# Substitutions in an antibody Fv against a DUF5611 protein

The target was a DUF5611 domain-containing protein from Thermoplasmatales.

Target sequence: MVRDYPVKRNFKTDLETLLSKCRTYDPEANARDGHIFMSVPGLKRIEIYAEGKKIFVTTETDTGYREPEKTVKIYNALIEDLTGYSAKERKKMLTK

Starting Fv, numbered sequentially along each chain: VH: QVQLVQSGAEVKKPGSSVKVSCKASGYDFDLEVINWVRQAPGQGLEWMGRVDGFFIETDYAEKFKKRVTITADKSTSTAYMELSSLRSEDTAVYYCARYLAFGRSLDYWGQGTLVTVSS VL: EIVLTQSPDFQSVTPKEKVTITCSANSAVEKIYWYQQKPDQSPKLWVHGNTDLESGVPSRFSGSGSGTDFTLTINSLEAEDAATYYCHHEDESSQTFGGGTKVEIK

A model of the two together, with the target as the first chain:
Amino acid sequence: MVRDYPVKRNFKTDLETLLSKCRTYDPEANARDGHIFMSVPGLKRIEIYAEGKKIFVTTETDTGYREPEKTVKIYNALIEDLTGYSAKERKKMLTK
Amino acid sequence: QVQLVQSGAEVKKPGSSVKVSCKASGYDFDLEVINWVRQAPGQGLEWMGRVDGFFIETDYAEKFKKRVTITADKSTSTAYMELSSLRSEDTAVYYCARYLAFGRSLDYWGQGTLVTVSS
Amino acid sequence: EIVLTQSPDFQSVTPKEKVTITCSANSAVEKIYWYQQKPDQSPKLWVHGNTDLESGVPSRFSGSGSGTDFTLTINSLEAEDAATYYCHHEDESSQTFGGGTKVEIK
Repeated sequence: MVRDYPVKRNFKTDLETLLSKCRTYDPEANARDGHIFMSVPGLKRIEIYAEGKKIFVTTETDTGYREPEKTVKIYNALIEDLTGYSAKERKKMLTK
Repeated sequence: QVQLVQSGAEVKKPGSSVKVSCKASGYDFDLEVINWVRQAPGQGLEWMGRVDGFFIETDYAEKFKKRVTITADKSTSTAYMELSSLRSEDTAVYYCARYLAFGRSLDYWGQGTLVTVSS
Repeated sequence: EIVLTQSPDFQSVTPKEKVTITCSANSAVEKIYWYQQKPDQSPKLWVHGNTDLESGVPSRFSGSGSGTDFTLTINSLEAEDAATYYCHHEDESSQTFGGGTKVEIK
């Protein structure tokens, strides 16, 4: 399932900028055909690309991972770093 | 600490609807995925659907898709399951159970709600 | 759609003897979970991710298997182990339970 997230007006969405940020979470993050591929504890695959003022994110959960609270924190931090919006801000946008 | 408390038993007539509540406490409701699982007398567990507080998504089992509505009220940390067009075969104990976002094990369960459908 | 088939449906077993419960998937899955349910109680998560016992689960329990075939074993049955055991699969696209295996003391 692909999920989309709006990006703040003053945040860059070019591949190099996004990849640099992703590499703070997974030093092995790499790009192929304009899409970023990475993993973090609890998510064995994350695929990210930008189109316009949105990023598009696909995840594959590591169902055997025992610490989903850590995975939640990492995921929220990653999306905030890429978009400039916190998890609370993003949820507020959806419920208006 | 984590607790799921369900509404009380109900007796319903065929053709009516039932709405069961599940109040979550002891954690952050915005990070919880509330699942609904039913069990007919002497039978196994049957997944009905879920409401995801993290991604703000709802998914239904194909069997129930046309008759079930699952909702959540963030302000009261309560999930609801409504089953319409009730039949005698819908007589069951209805459980809510949760996993955390990016978890997949149903680690906390409600006490169950008996719904009896009889004419 | 993943289908989990448990076997046997029912076992009556002499105390201290070994219990074996199987869960077979119609196509390969990475992880399954086991739940214990006693009469008039909610199910409890018992084994996480094929083999990982939940806190408080006695060491006489073990989970094993991969691919399509998974097993829950009780090495030496105790009276408190009489219950129904369910296997469970969940991923982004499907969620399903096995039909259950009822274990009784003979």

All structures and binding effects described here were computed, and none was measured.

## 1. Heavy Arg104

Changing heavy arginine 104 to lysine was predicted to weaken binding greatly. This CDR-H3 arginine had packed against target Thr63, and with lysine no reliable complex was modelled. The charge was conserved, so the broad guanidinium group may have mattered.

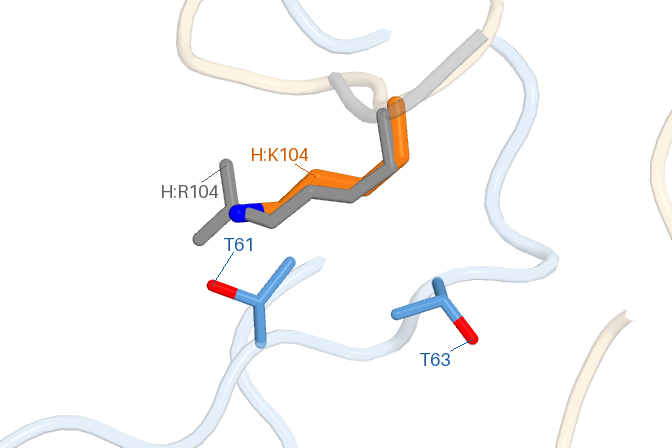
Heavy arginine 104 (gray) to lysine (orange), overlaid on the parent pose, with target Thr61 and Thr63 (blue). Each close-up shows one of several predicted models, with close polar atoms joined by dashes; some don't hold up in repeat predictions, and the text doesn't count them.

## 2. Heavy Phe55

With heavy phenylalanine 55 changed to serine, the candidate scored below the parent sequence. The CDR-H2 ring had rested against target Arg3 and Tyr75, whereas serine only grazed target Met1. The Fv shifted and lost its backbone hydrogen bonds to target Lys91, suggesting that the ring helped seat it.

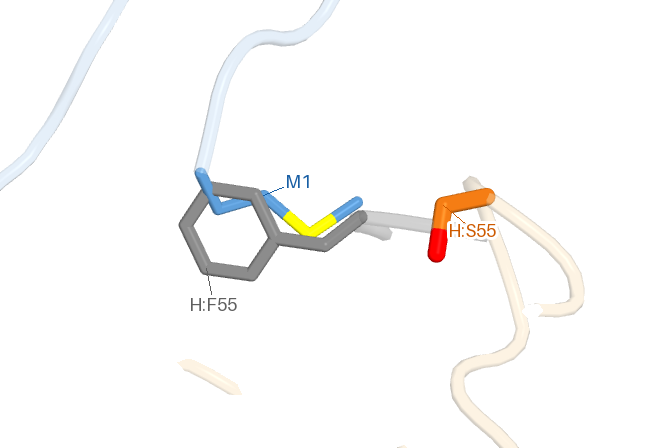
Heavy phenylalanine 55 to serine near target Met1, with the parent overlaid on the new pose.

## 3. Light His48

Substituting light histidine 48 to aspartate weakened predicted binding. This framework residue exchanged packing on target Gly64 and Arg66 for a salt bridge to Arg66. The Fv moved, however, and the heavy-chain hydrogen bonds to target Lys91 disappeared, which probably outweighed the new charge pair.

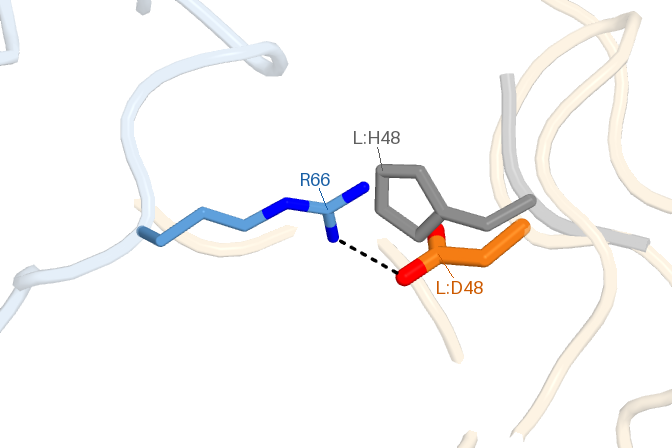
Light histidine 48 to aspartate beside target Arg66, with the parent overlaid on the new pose.

## 4. Heavy Leu31, Ile56 and Ala101

This candidate combined heavy leucine 31 to isoleucine, isoleucine 56 to arginine and alanine 101 to proline, and scored far below the parent sequence. No dependable binding arrangement emerged. Leu31 (CDR-H1) and Ala101 (CDR-H3) had only brushed the target, while Ile56 (CDR-H2) had packed on target Lys91 and Leu94. Arginine might have repelled that lysine, but the effects could not be separated here.

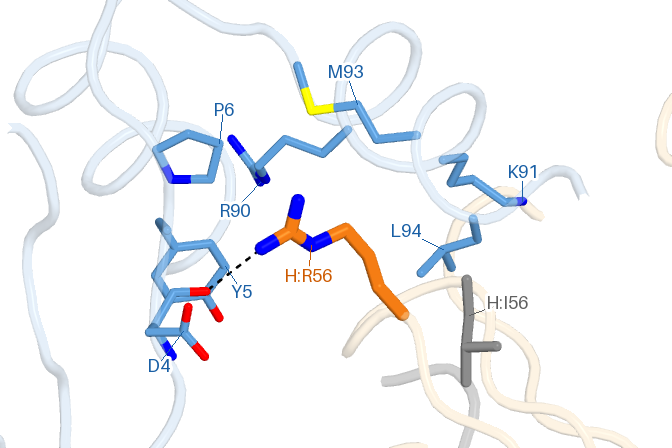
Heavy isoleucine 56 to arginine, with target residues including Arg90, Lys91 and Leu94.

## 5. Heavy Tyr27 and Phe55, light Glu54

Together, heavy tyrosine 27 to phenylalanine, heavy phenylalanine 55 to tyrosine and light glutamate 54 to isoleucine were predicted to weaken binding. In a shifted pose, heavy Phe27 (CDR-H1) packed on target Glu69 and Val72, and heavy Tyr55 left target Tyr75 and hydrogen-bonded to Asp4. Light position 54 (CDR-L2) lost its salt bridge to target Arg66, and the bonds to target Lys91 also went. The gains apparently did not offset these losses.

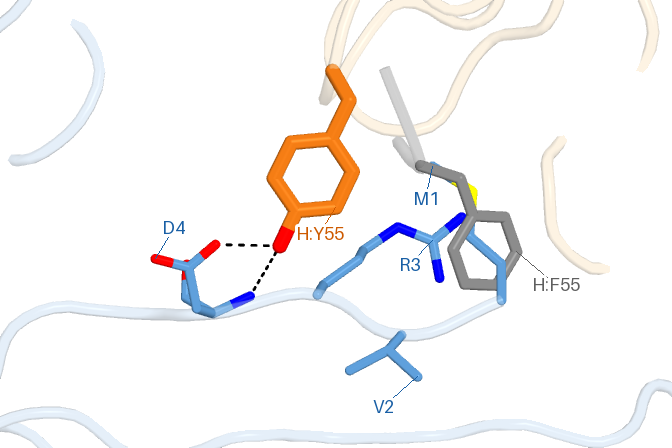
Heavy phenylalanine 55 to tyrosine near target Met1 through Asp4, with the parent overlaid on the new pose.

## 6. Heavy Phe102

A large predicted weakening followed the substitution of heavy phenylalanine 102 to tyrosine. This CDR-H3 ring had sat among target Leu43, Thr71, Val72 and Tyr75, and the candidate could not be placed with confidence. That largely nonpolar site probably lacked room or a partner for the hydroxyl.

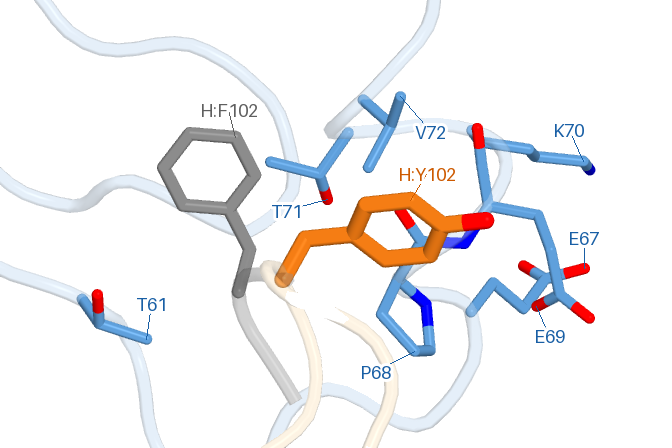
Heavy phenylalanine 102 to tyrosine, overlaid on the parent pose, with target residues including Pro68, Thr71 and Val72.

## 7. Heavy Phe55

On its own, heavy phenylalanine 55 to tyrosine scored far below the parent sequence and gave no trustworthy complex. The site by target Arg3 and Tyr75 seemed to need a ring without a polar tip. The milder loss in candidate 5 suggested that its other substitutions had permitted an alternative pose.

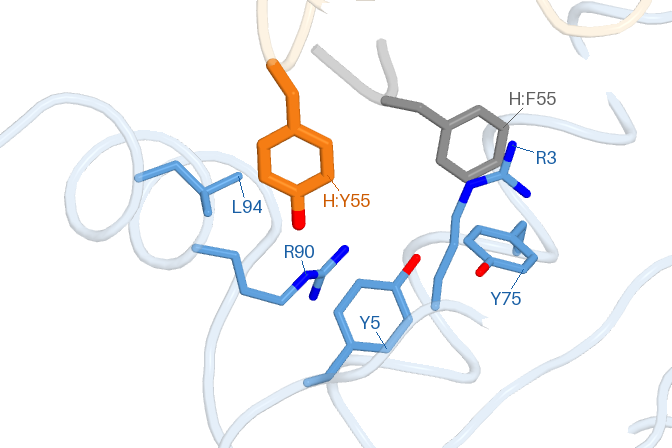
Heavy phenylalanine 55 to tyrosine, overlaid on the parent pose, with target residues including Arg3, Tyr5 and Tyr75.

## 8. Heavy Ala101

Heavy alanine 101 to proline was predicted to weaken binding sharply, leaving the pose uncertain. Alanine's faint contacts with target Pro68 and Val72 did not explain this. Proline restricts the backbone and may have distorted CDR-H3 next to Phe102. It could therefore have sufficed for the loss in candidate 4.

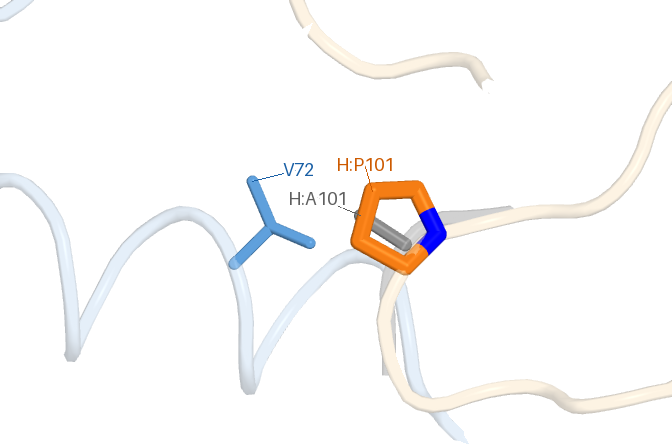
Heavy alanine 101 to proline near target Val72.

## 9. Heavy Gly53

Changing heavy glycine 53 to leucine was predicted to strengthen binding, and the candidate became the parent sequence. This CDR-H2 residue kept its backbone hydrogen bond to target Lys91 but added no packing. Light Asp52 lost its salt bridge to target Arg66, and light Glu92 lost a bond to target Thr61. The contacts did not explain the gain, although replacing flexible glycine may have steadied the loop.

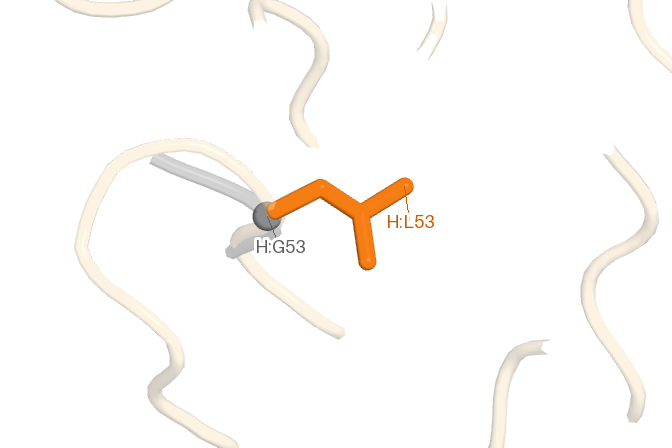
Heavy glycine 53 to leucine, with no target residue close enough to be drawn.

## 10. Light Asp52

Light aspartate 52 to leucine scored below the new parent sequence. The CDR-L2 aspartate had only skimmed target Arg66, whereas leucine packed against it. Even without a salt bridge, a negative charge near that arginine may have been worth more than nonpolar contact.

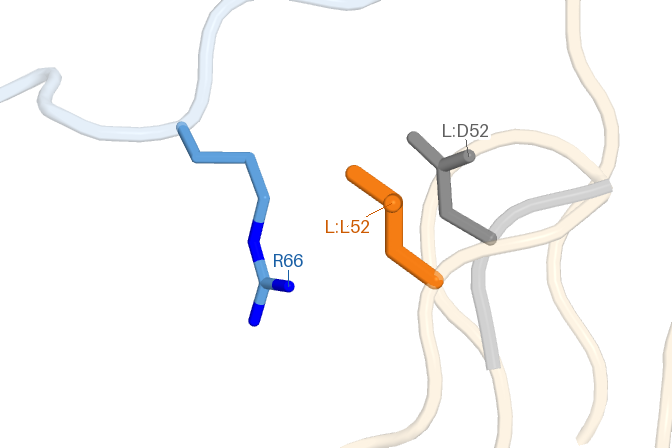
Light aspartate 52 to leucine beside target Arg66.

## 11. Light Lys31

With light lysine 31 changed to serine, the candidate scored above the parent sequence and replaced it. Serine kept the CDR-L1 packing on target Thr63 and added a hydrogen bond to it. Light His48 took over from light Tyr33 in bonding to the Thr63 backbone, while heavy Arg104 lost its packing there. A short polar side chain appeared to suit this target loop.

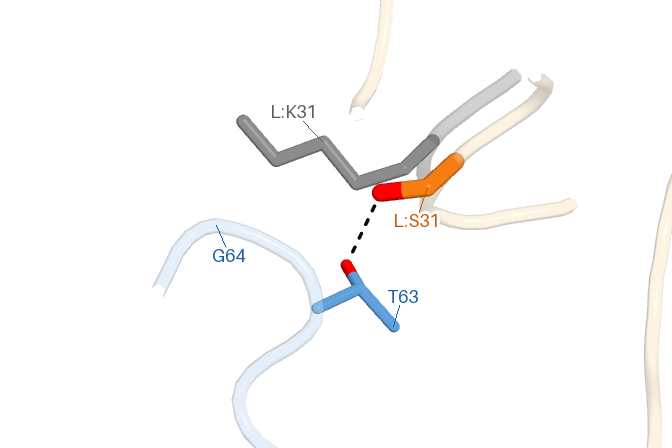
Light lysine 31 to serine, with target Thr63 and Gly64.

## 12. Light Glu30

Predicted binding was essentially unchanged by light glutamate 30 to aspartate, so the parent sequence was retained. The shorter CDR-L1 side chain lost a salt bridge to target Lys44 but also withdrew from the like-charged target Glu60, keeping only slight contact with Thr63. Lost attraction and relieved repulsion may have cancelled.

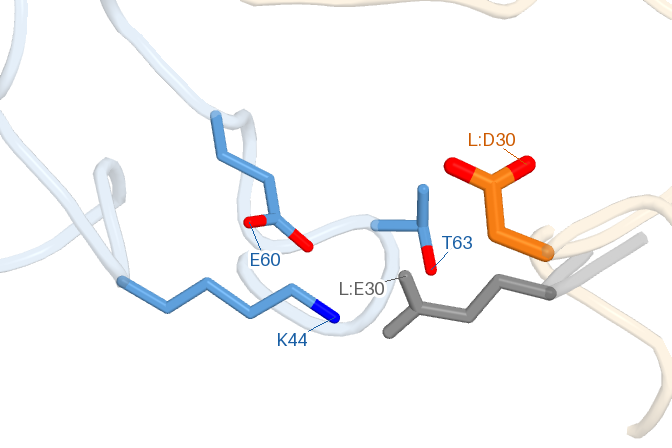
Light glutamate 30 to aspartate, with target Lys44, Glu60 and Thr63.

## 13. Heavy Phe102 and Gly103, light Glu92

Heavy phenylalanine 102 to tyrosine, heavy glycine 103 to isoleucine and light glutamate 92 to tryptophan together scored far below the parent sequence. No credible pose was obtained. Heavy Gly103 had lain at the edge of target Pro68, and light Glu92 (CDR-L3) had by then bonded to the backbone of target Met1. Heavy Tyr102 alone had been as damaging in candidate 6, so the two bulky additions could not be judged.

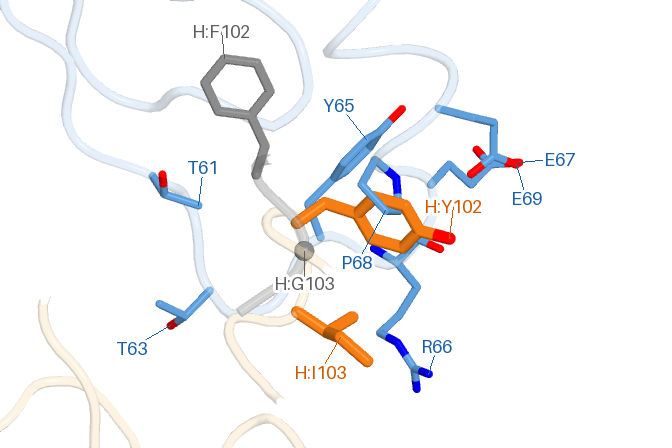
Heavy phenylalanine 102 to tyrosine and glycine 103 to isoleucine, overlaid on the parent pose, with target residues including Thr63, Pro68 and Glu69.

## 14. Heavy Phe55

Substituting heavy phenylalanine 55 to aspartate was predicted to weaken binding severely. Aspartate formed no salt bridge with target Arg3 and, like serine, merely brushed target Met1. The displaced Fv gained a salt bridge from heavy Asp30 to target Arg90, but lost its backbone bonds to Lys91 and the packing of heavy Phe54 on Val72. Charge evidently did not replace the ring.

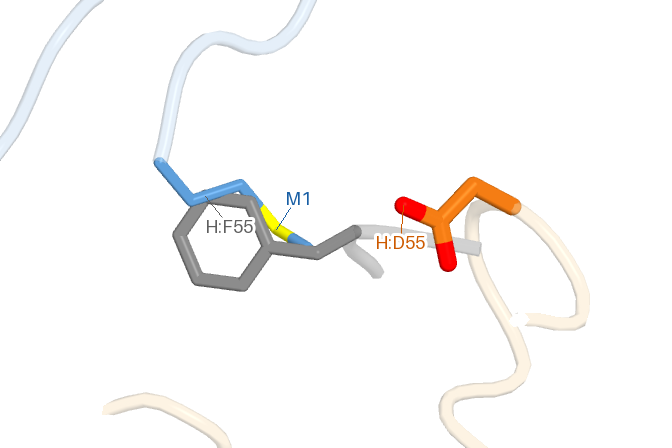
Heavy phenylalanine 55 to aspartate near target Met1, with the parent overlaid on the new pose.

## 15. Heavy Leu31 and Ile56, light Glu92

The combination of heavy leucine 31 to isoleucine, heavy isoleucine 56 to aspartate and light glutamate 92 to aspartate scored above the parent sequence and was adopted. Heavy Ile31 preserved packing on target Val72, and heavy Asp56 traded packing on target Lys91 and Leu94 for a salt bridge to Lys91. Light Asp92 left target Met1 and hydrogen-bonded to the side chain and backbone of Thr61. Heavy Phe54 also gained a backbone bond to target Lys91. Better polar pairing was a plausible cause, but no substitution was isolated.

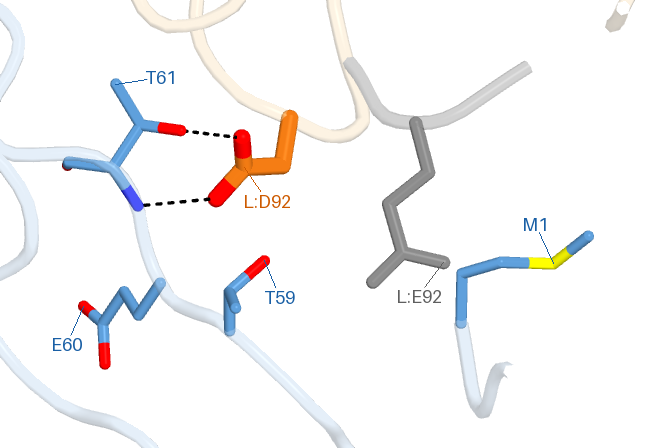
Light glutamate 92 to aspartate, with target Met1, Thr59, Glu60 and Thr61.

## Final design and target preferences

Candidate 15 was the best overall and scored far above the starting Fv, with a confidently modelled interface. It carried heavy Ile31, Leu53 and Asp56, and light Ser31 and Asp92.

Final sequence: VH: QVQLVQSGAEVKKPGSSVKVSCKASGYDFDIEVINWVRQAPGQGLEWMGRVDLFFDETDYAEKFKKRVTITADKSTSTAYMELSSLRSEDTAVYYCARYLAFGRSLDYWGQGTLVTVSS VL: EIVLTQSPDFQSVTPKEKVTITCSANSAVESIYWYQQKPDQSPKLWVHGNTDLESGVPSRFSGSGSGTDFTLTINSLEAEDAATYYCHHEDDSSQTFGGGTKVEIK

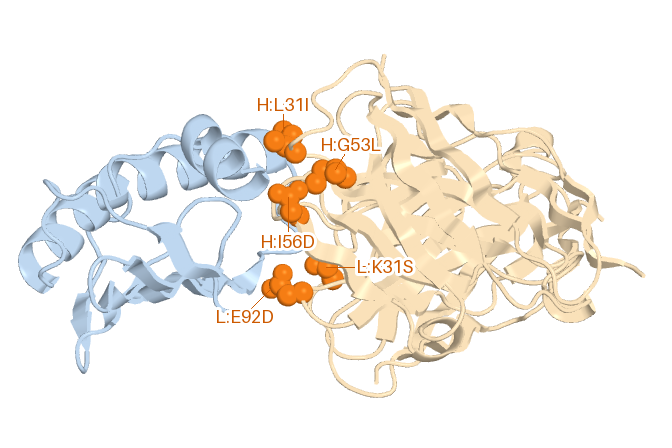
The final complex, with the target pale blue, the Fv pale orange and the side chains that differ from the start as orange spheres.

The predictions favored phenylalanine at heavy 55 and 102, meeting target Tyr75 alongside heavy Phe54, and arginine at heavy 104 by target Thr63. They also favored leucine over glycine at heavy 53 and a small hydrogen-bonding residue at light 31. The best-scoring design placed acidic side chains at heavy 56 and 57, facing target Lys91 and Arg3, at light 52 and 54, facing Arg66, and at light 92, facing Thr61. Light 30 accepted either acid.

The predictions argued against tyrosine at heavy 55 or 102, small polar residues at heavy 55, proline at heavy 101, lysine at heavy 104, aspartate at light 48 and leucine at light 52. Every candidate that shifted the Fv and broke its backbone hydrogen bonds to target Lys91 scored lower, whatever new contacts it made.